How does a small protein hold on to a surface where alanines offer little to grip, larger hydrophobic side chains need covering, and lysines carry charge on long, flexible arms? That is the problem posed by this largely helical site on a DUF1499 domain-containing protein from Hyphomonadaceae.

The target sequence: MLNMSLKTVALCCASSLLLMACATTPAPAGDWLSFATLEPGLPTNRALACDPDICLAADASRPTATYDVSAKAVAAALLKLEPSADFRTEANGDIRARYVDTTAILRFRDDVDVLIRPVTDTSAKVAIYSRSRVGLSDLGKNGARIEALEKDLVTEFAG

The starting minibinder, 81 residues long: MDFLDFLLRGKRYMTPEEIREFGEFGSRFFAVPGFDPMNPEPFTGRGLSEEEKERNRREAREFKERKRPLIERLRREIAAE

Structure prediction before any mutation:
């Protein structure tokens, strides 16, 4: 049984306008995720790609992906891929991004947080935390989302 | 203001498609260290040939000309904040 059952989601989105609003309009809000203090718990409805120098409290099952482009290039590519994403630059040079997955009709909402860390002027590493707000299991969706985003970023810089 | 800052401040005044176009060109230009297409005089062209520098200048000029009305609108909106 899901914490937000399929019937509950369907009732929340009964009209086509409500369905589109639930699928397409939630903006990221609230305090920004702290990767440093993140404790994600069991990975049944979430996935984390991170390194120990970024995620100090979590044991991520995936490392960061590294790209041979600047952190700013990664941020611009991510904005192309997710135009609704919210961004913040940090004083230490990290670039933060966050969005709600709105790319597929009838999907449950998942929150995605990204930390882009410059490694050199021409390289960056990218931590990603993707998690569902409801449900006991995501059936691997959050891990697949991380892998898909990493593949899309590789494609943006292939050449 | 560099191109990333302009893009991040301007995105609230753009459609998703306008944002995608700016993001695409930003991702290409920021692959070049120290190059800012909004201020195209590079002081850190380390690792770039003169041909690569000129290609980036040309593409930035072409983008700015094609997007001139939008860029001017964004400048007005940002200035009004």
């Amino acid at each position: 049984m899901l914490n937000m059952s399929l019937k509950t989601v369907a009732l929340c989105c009964a009209s086509s306008l409500l369905l589109m609003a639930c699928a397409t309009t939630p903006a990221p809000a609230g305090d920004w995720l702290s990767f440093a203090t993140l404790e994600p718990g069991l990975p049944t409805n979430r996935a984390l790609a991170c390194d120990p120098d970024i995620c100090l409290a979590a044991d991520a099952s995936r490392p960061t992906a590294t790209y041979d482009v600047s952190a700013k290039a990664v941020a611009a590519a991510l904005l192309k891929l997710e135009p609704s994403a919210d961004f913040r630059t940090e004083a230490n040079g990290d670039i933060r991004a966050r969005y709600v997955d709105t790319t597929a009709i009838l999907r449950f909402r998942d929150d995605v947080d990204v930390l882009i860390r410059p490694v050199t002027d021409t390289s960056a590493k990218v931590a990603i935390y993707s998690r569902s707000r409801v449900g006991l299991s995501d059936l691997g969706k959050n891990g697949a989302r991380i892998e898909a985003l990493e593949k899309d970023l590789v494609t943006e810089f292939a050449g | 203001m560099d191109f990333l800052d302009f893009l991040l401040r301007g995105k609230r005044y753009m459609t998703p498609e306008e944002i995608r176009e700016f993001g695409e060109f930003g991702s290409r230009f920021f692959a070049v260290p120290g190059f800012d297409p909004m201020n195209p005089e590079p002081f850190t062209g380390r690792g770039l040939s003169e041909e690569e520098k000129e290609r980036n200048r040309r593409e930035a000029r072409e983008f700015k000309e094609r997007k001139r009305p939008l860029i001017e609108r964004l400048r007005r909106e940002i200035a009004a904040e």

Every structure and every effect on binding here is a computed prediction, and none is measured. Each variant is made from the best design so far, called the template, and compared with it. Substitutions are always in the binder.

## L7W

Would the L7W variant bind better or worse than the template? Far worse, by prediction. In the binder's first helix, L7 rests against target L79, a natural pairing of aliphatic side chains. With tryptophan, the binder cannot be placed reliably, which suggests that the double ring is too bulky here.

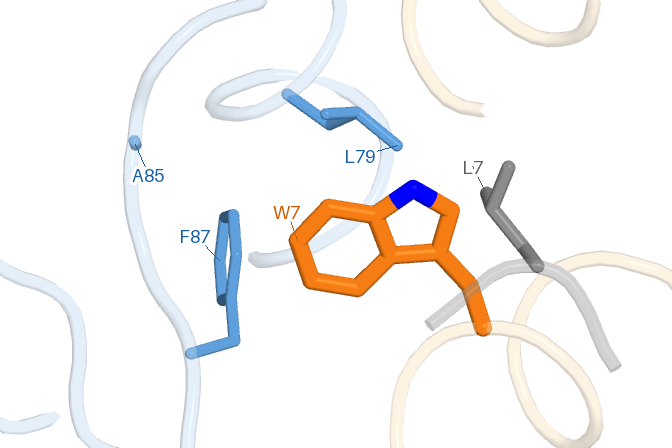
L7W with target L79, A85 and F87, showing the old side chain in gray, the new one in orange and target residues in blue. Here and below, any dashes link polar atoms that lie close in one sampled model; the description keeps to bonds found in a majority of the models.

## G23A

Is binding preserved, improved or reduced following G23A? It is predicted to be preserved. G23, in the second helix, only grazes target A76, A77 and K80. Alanine's methyl group makes firmer contact with K80, but binder S27 loses its contacts with A76 and A77. Gain and loss may cancel, and the template keeps glycine.

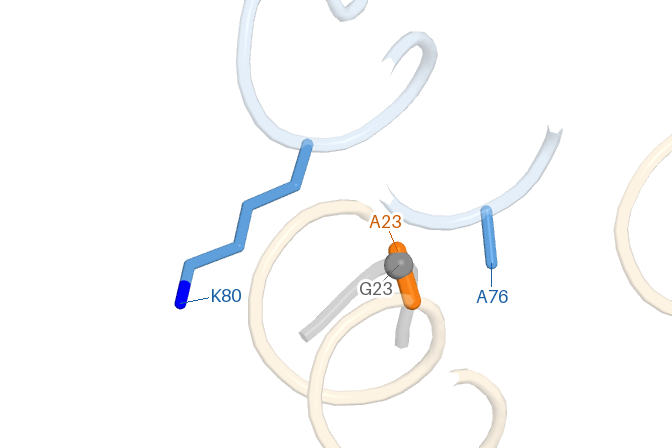
G23A with target A76 and K80.

## G23M

Where does G23M land relative to the template? Below it in predicted binding. Glycine's light contact with the target helix gives way to an uncertain binding mode. Since alanine is tolerated, the gap probably has room for a methyl group but not for a long side chain.

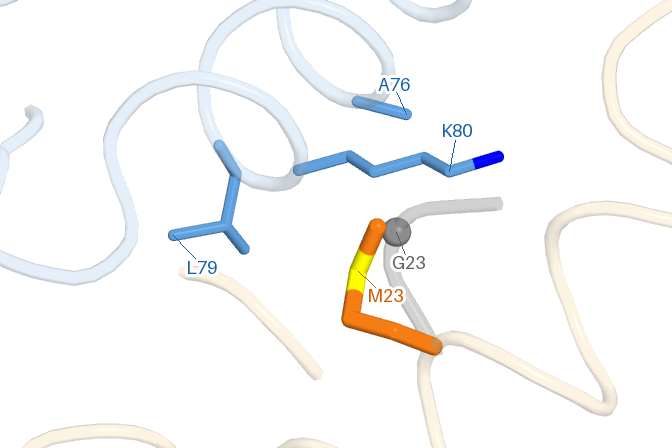
G23M with target A76, L79 and K80.

## K11M

Does K11M strengthen, weaken or preserve binding? It weakens it, by this estimate. K11, in the first helix, lies against target L79 and hydrogen bonds to the backbone of target P83 and A85. Methionine mimics lysine's nonpolar stem but cannot donate those bonds, which may be why no dependable complex emerges.

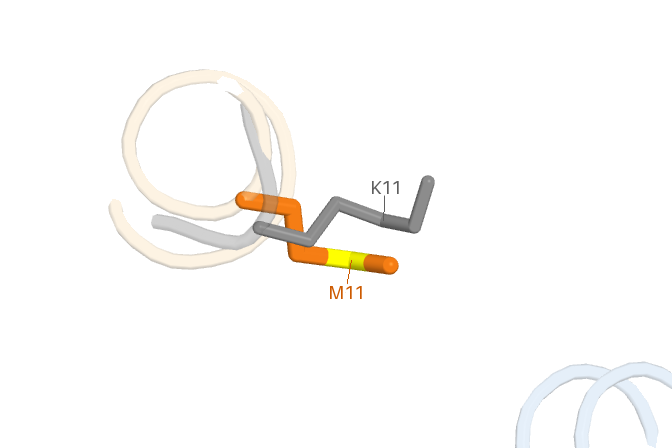
K11M, with the old binder laid onto the new pose and no target residue near enough to draw.

## E24Y

Is binding enhanced by E24Y? No, it is predicted to be greatly diminished. E24, in the second helix, touches target K80, whereas the tyrosine variant has no clear placement. A rigid aromatic ring may fit poorly where a flexible side chain sits.

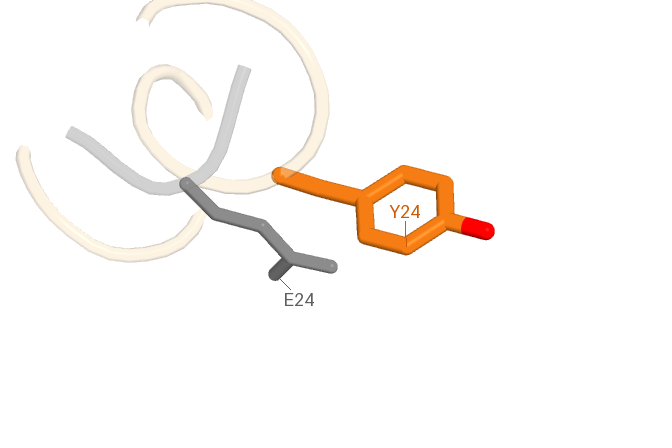
E24Y, with the old binder overlaid on the new pose and no target residue in range.

## D5E

Would D5E bind better or worse than the template? Better, according to the prediction. The substitution lengthens a first-helix side chain by one carbon and keeps its charge. Neither residue touches the target steadily, so contacts do not explain the gain, though glutamate's greater preference for helices might. D5E joins the template.

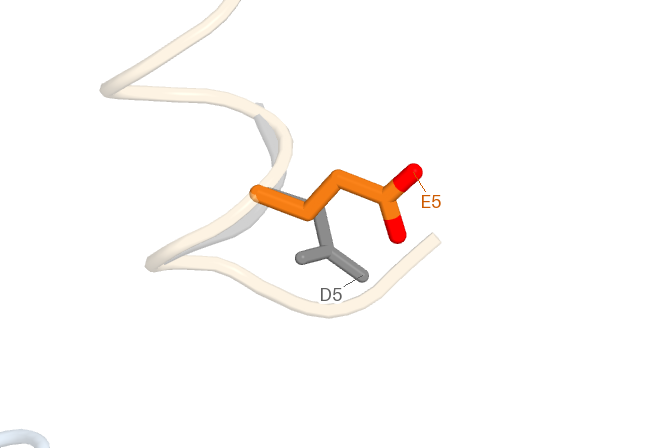
D5E, with no target residue near enough to draw.

## I19F and A31W

Is binding preserved, improved or reduced following I19F and A31W? Sharply reduced, as modelled. In the second helix, I19 covers target L79 and P83, while A31 meets target V69. With both enlarged, the binder finds no convincing position. Crowding is plausible, but either ring could be responsible.

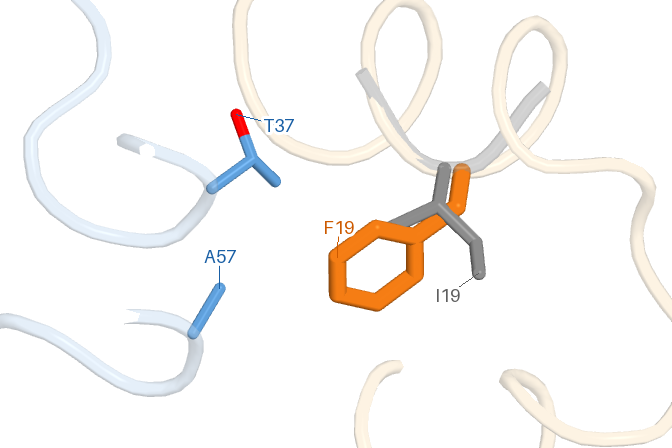
I19F, with the old binder laid onto the new pose and target T37 and A57 drawn.

## V32I

Where does V32I land relative to the template? Above it in predicted binding. This loop residue makes no lasting target contact as either valine or isoleucine. The extra carbon may help settle the binder's own loop, but the contacts offer no explanation. V32I is carried forward.

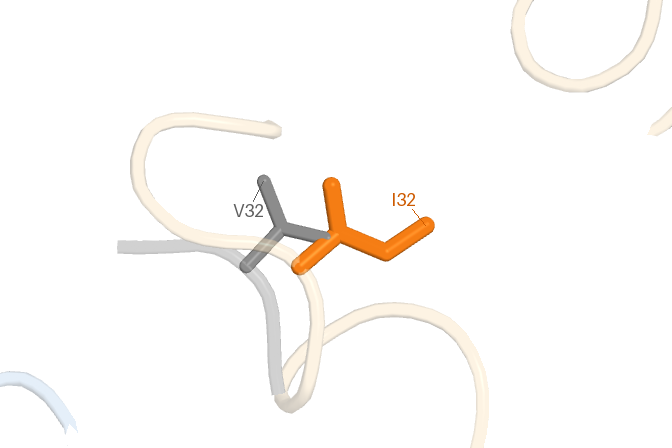
V32I, with no target residue in range.

## L7I and E24K

Do L7I and E24K together strengthen, weaken or preserve binding? They strengthen it greatly, by this estimate, and both enter the template. Yet the contacts become lighter: I7 only brushes target L79, and K24 only brushes target K80.

Replacing an acid with a base beside a lysine runs against simple charge pairing, and the contacts do not account for the gain. Because the substitutions arrive together, neither can take the credit.

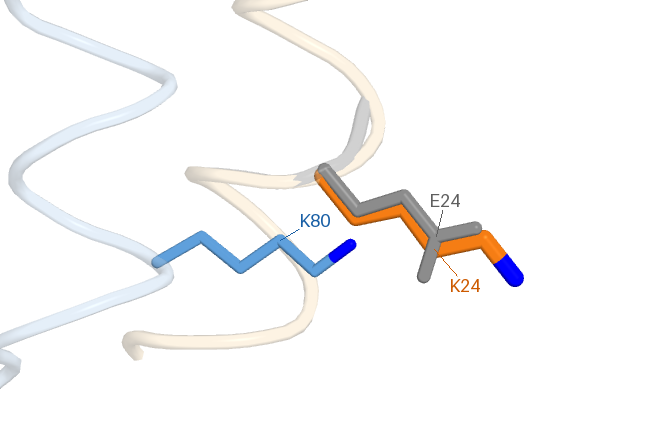
E24K with target K80.

## F29T and L70V

Is binding enhanced by F29T with L70V? No, it is expected to fall steeply. Neither binder F29, in the second helix, nor binder L70, in the third, holds a steady target contact, yet the variant's placement becomes unreliable. Both replacements are smaller and branch next to the backbone, so they may weaken the binder's helices or internal packing.

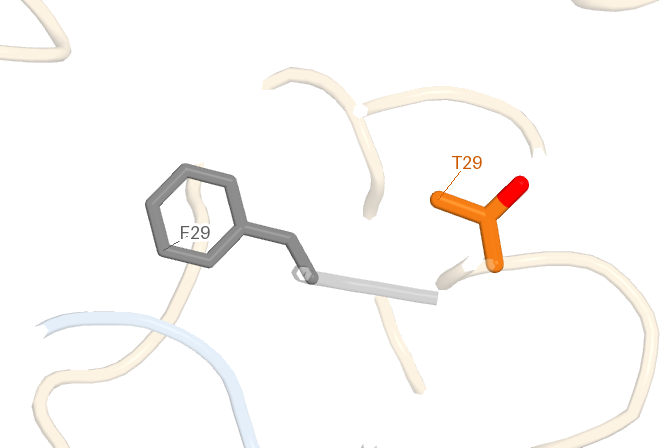
F29T, with the old binder overlaid on the new pose and no target residue close enough to show.

## K11R and K24I

Would K11R with K24I bind better or worse than the template? Worse, by prediction. R11 reaches target D86 and F87, forming a salt bridge with D86, but gives up lysine's contact with target L79 and its backbone hydrogen bonds. I24 sits more firmly against target K80 than K24 does.

Together with K11M, this suggests that the backbone bonds are hard to replace, although I24 may share the blame.

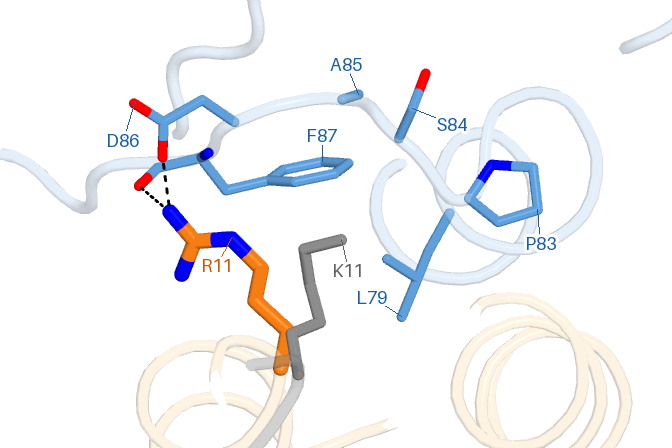
K11R with target L79, P83, S84, A85, D86 and F87.

## S27A and F30L

Is binding preserved, improved or reduced following S27A and F30L? Improved, as computed, and the template takes both second-helix substitutions. A27 keeps the contacts that serine has at this stage with target A76, A77 and F157. L30 retains the backbone hydrogen bond to target S70 and the contacts with K72 and A73, while losing phenylalanine's reach to A76.

Alanine favors helices and brings no hydroxyl into this nonpolar patch, and leucine may fit more easily than a ring. Either could underlie the gain.

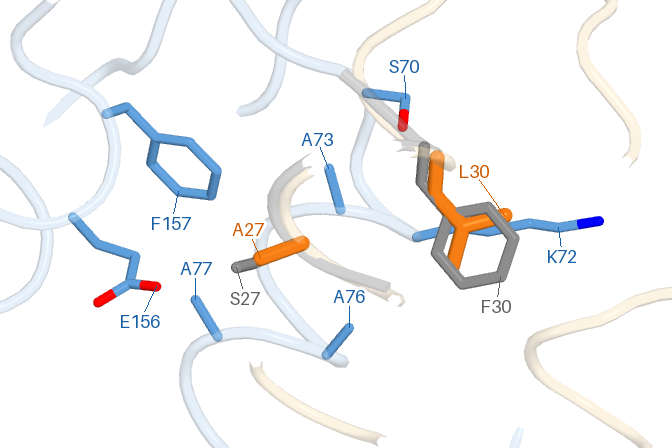
S27A and F30L with target S70, K72, A73, A76, A77, E156 and F157.

## L30P

Where does L30P land relative to the template? Far below it in predicted binding, with no well-defined complex. L30 uses its backbone to bond with target S70 and its side chain to cover K72 and A73. Proline lacks an amide hydrogen and constrains the backbone, so it probably disrupts this arrangement.

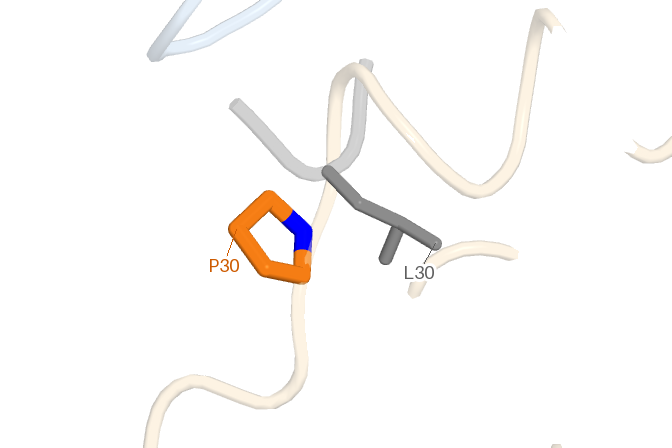
L30P, with the old binder laid onto the new pose and no target residue in range.

## G23D and A27Y

Do G23D and A27Y strengthen, weaken or preserve binding? They weaken it severely, by this estimate, leaving the binder's position uncertain. G23 and A27 both face target A76 and A77, where small side chains let the helices approach closely. A carboxylate or a large ring could force them apart.

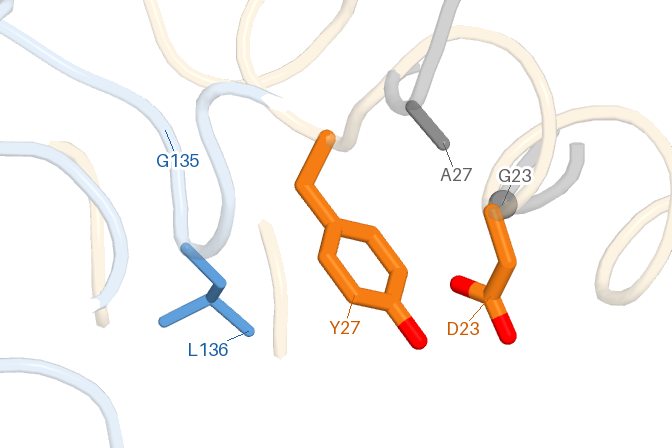
A27Y and G23D, with the old binder overlaid on the new pose and target G135 and L136 drawn.

## I19L and K24E

Is binding enhanced by I19L with K24E? No, the prediction is a large decline. L19 still meets target L79 and P83, and E24 still meets target K80, but binder A27 loses touch with target F157, hinting at a shifted helix.

This agrees with the earlier variant containing E24K in favoring lysine over glutamate. Both comparisons include a second substitution, however, so that preference remains an inference.

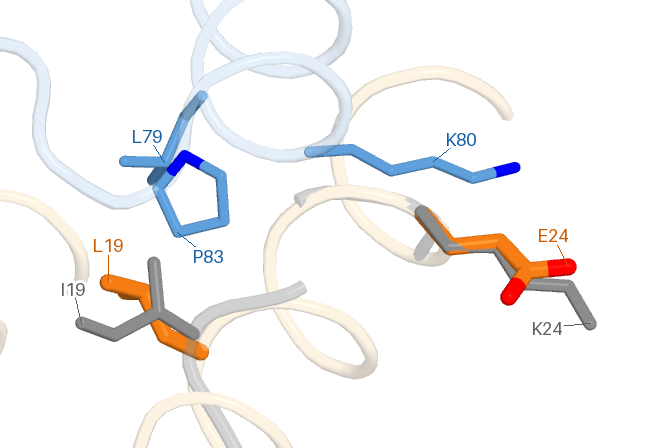
I19L and K24E with target L79, K80 and P83.

## R20D and A27G

Would R20D with A27G bind better or worse than the template? Far worse, as modelled, and without a trustworthy placement. In the second helix, R20 leans on target P83, and A27 fills the space by target A76, A77 and F157. Aspartate shortens the first side chain and reverses its charge, while glycine removes the second. Lost packing and a less stable helix may both contribute.

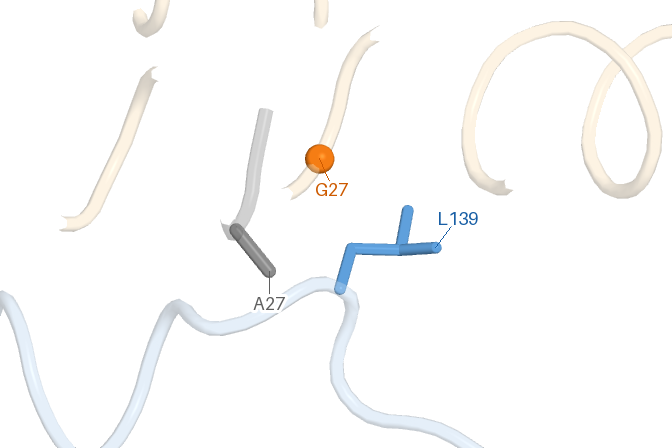
A27G, with the old binder laid onto the new pose and target L139 drawn.

## What the target asks of a binder

The best design in the series carries D5E, L7I, E24K, S27A, F30L and V32I. It is predicted to bind far better than the start, through a confidently modelled interface.

Its sequence: MDFLEFILRGKRYMTPEEIREFGKFGARFLAIPGFDPMNPEPFTGRGLSEEEKERNRREAREFKERKRPLIERLRREIAAE

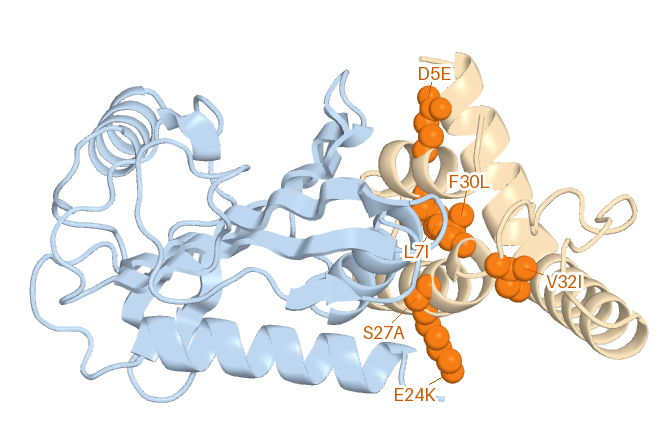
The whole final complex, with the target in pale blue, the binder in pale orange and side chains that differ from the start as orange spheres.

Near the binder's N-terminus, the predictions favor a design that mixes polar anchors with aliphatic packing. D2 forms a salt bridge with target K72, while L4, I7 and L8 together cover target K72, A75, L79 and F87. Lysine at position 11 supplies hydrogen bonds to the target backbone at P83 and A85.

Along the second helix, they favor isoleucine at 19 against target L79 and P83, glycine or alanine at 23, and alanine at 27 against target A76, A77 and F157. Lysine at 24 lies by target K80, and leucine at 30 by target S70, K72 and A73. Binder R20, A31 and the loop residue P33 complete the interface at target P83, V69 and T122, respectively. Several of these preferences rest on paired substitutions, and D2, L4, L8 and P33 are never varied.

Away from the contacts, the predictions favor E5 and I32, and leaving the binder's F29 and L70 in place. They argue against tryptophan at 7, losing the hydrogen bonds at 11, proline at 30, and bulky side chains where the second helix runs close to the target.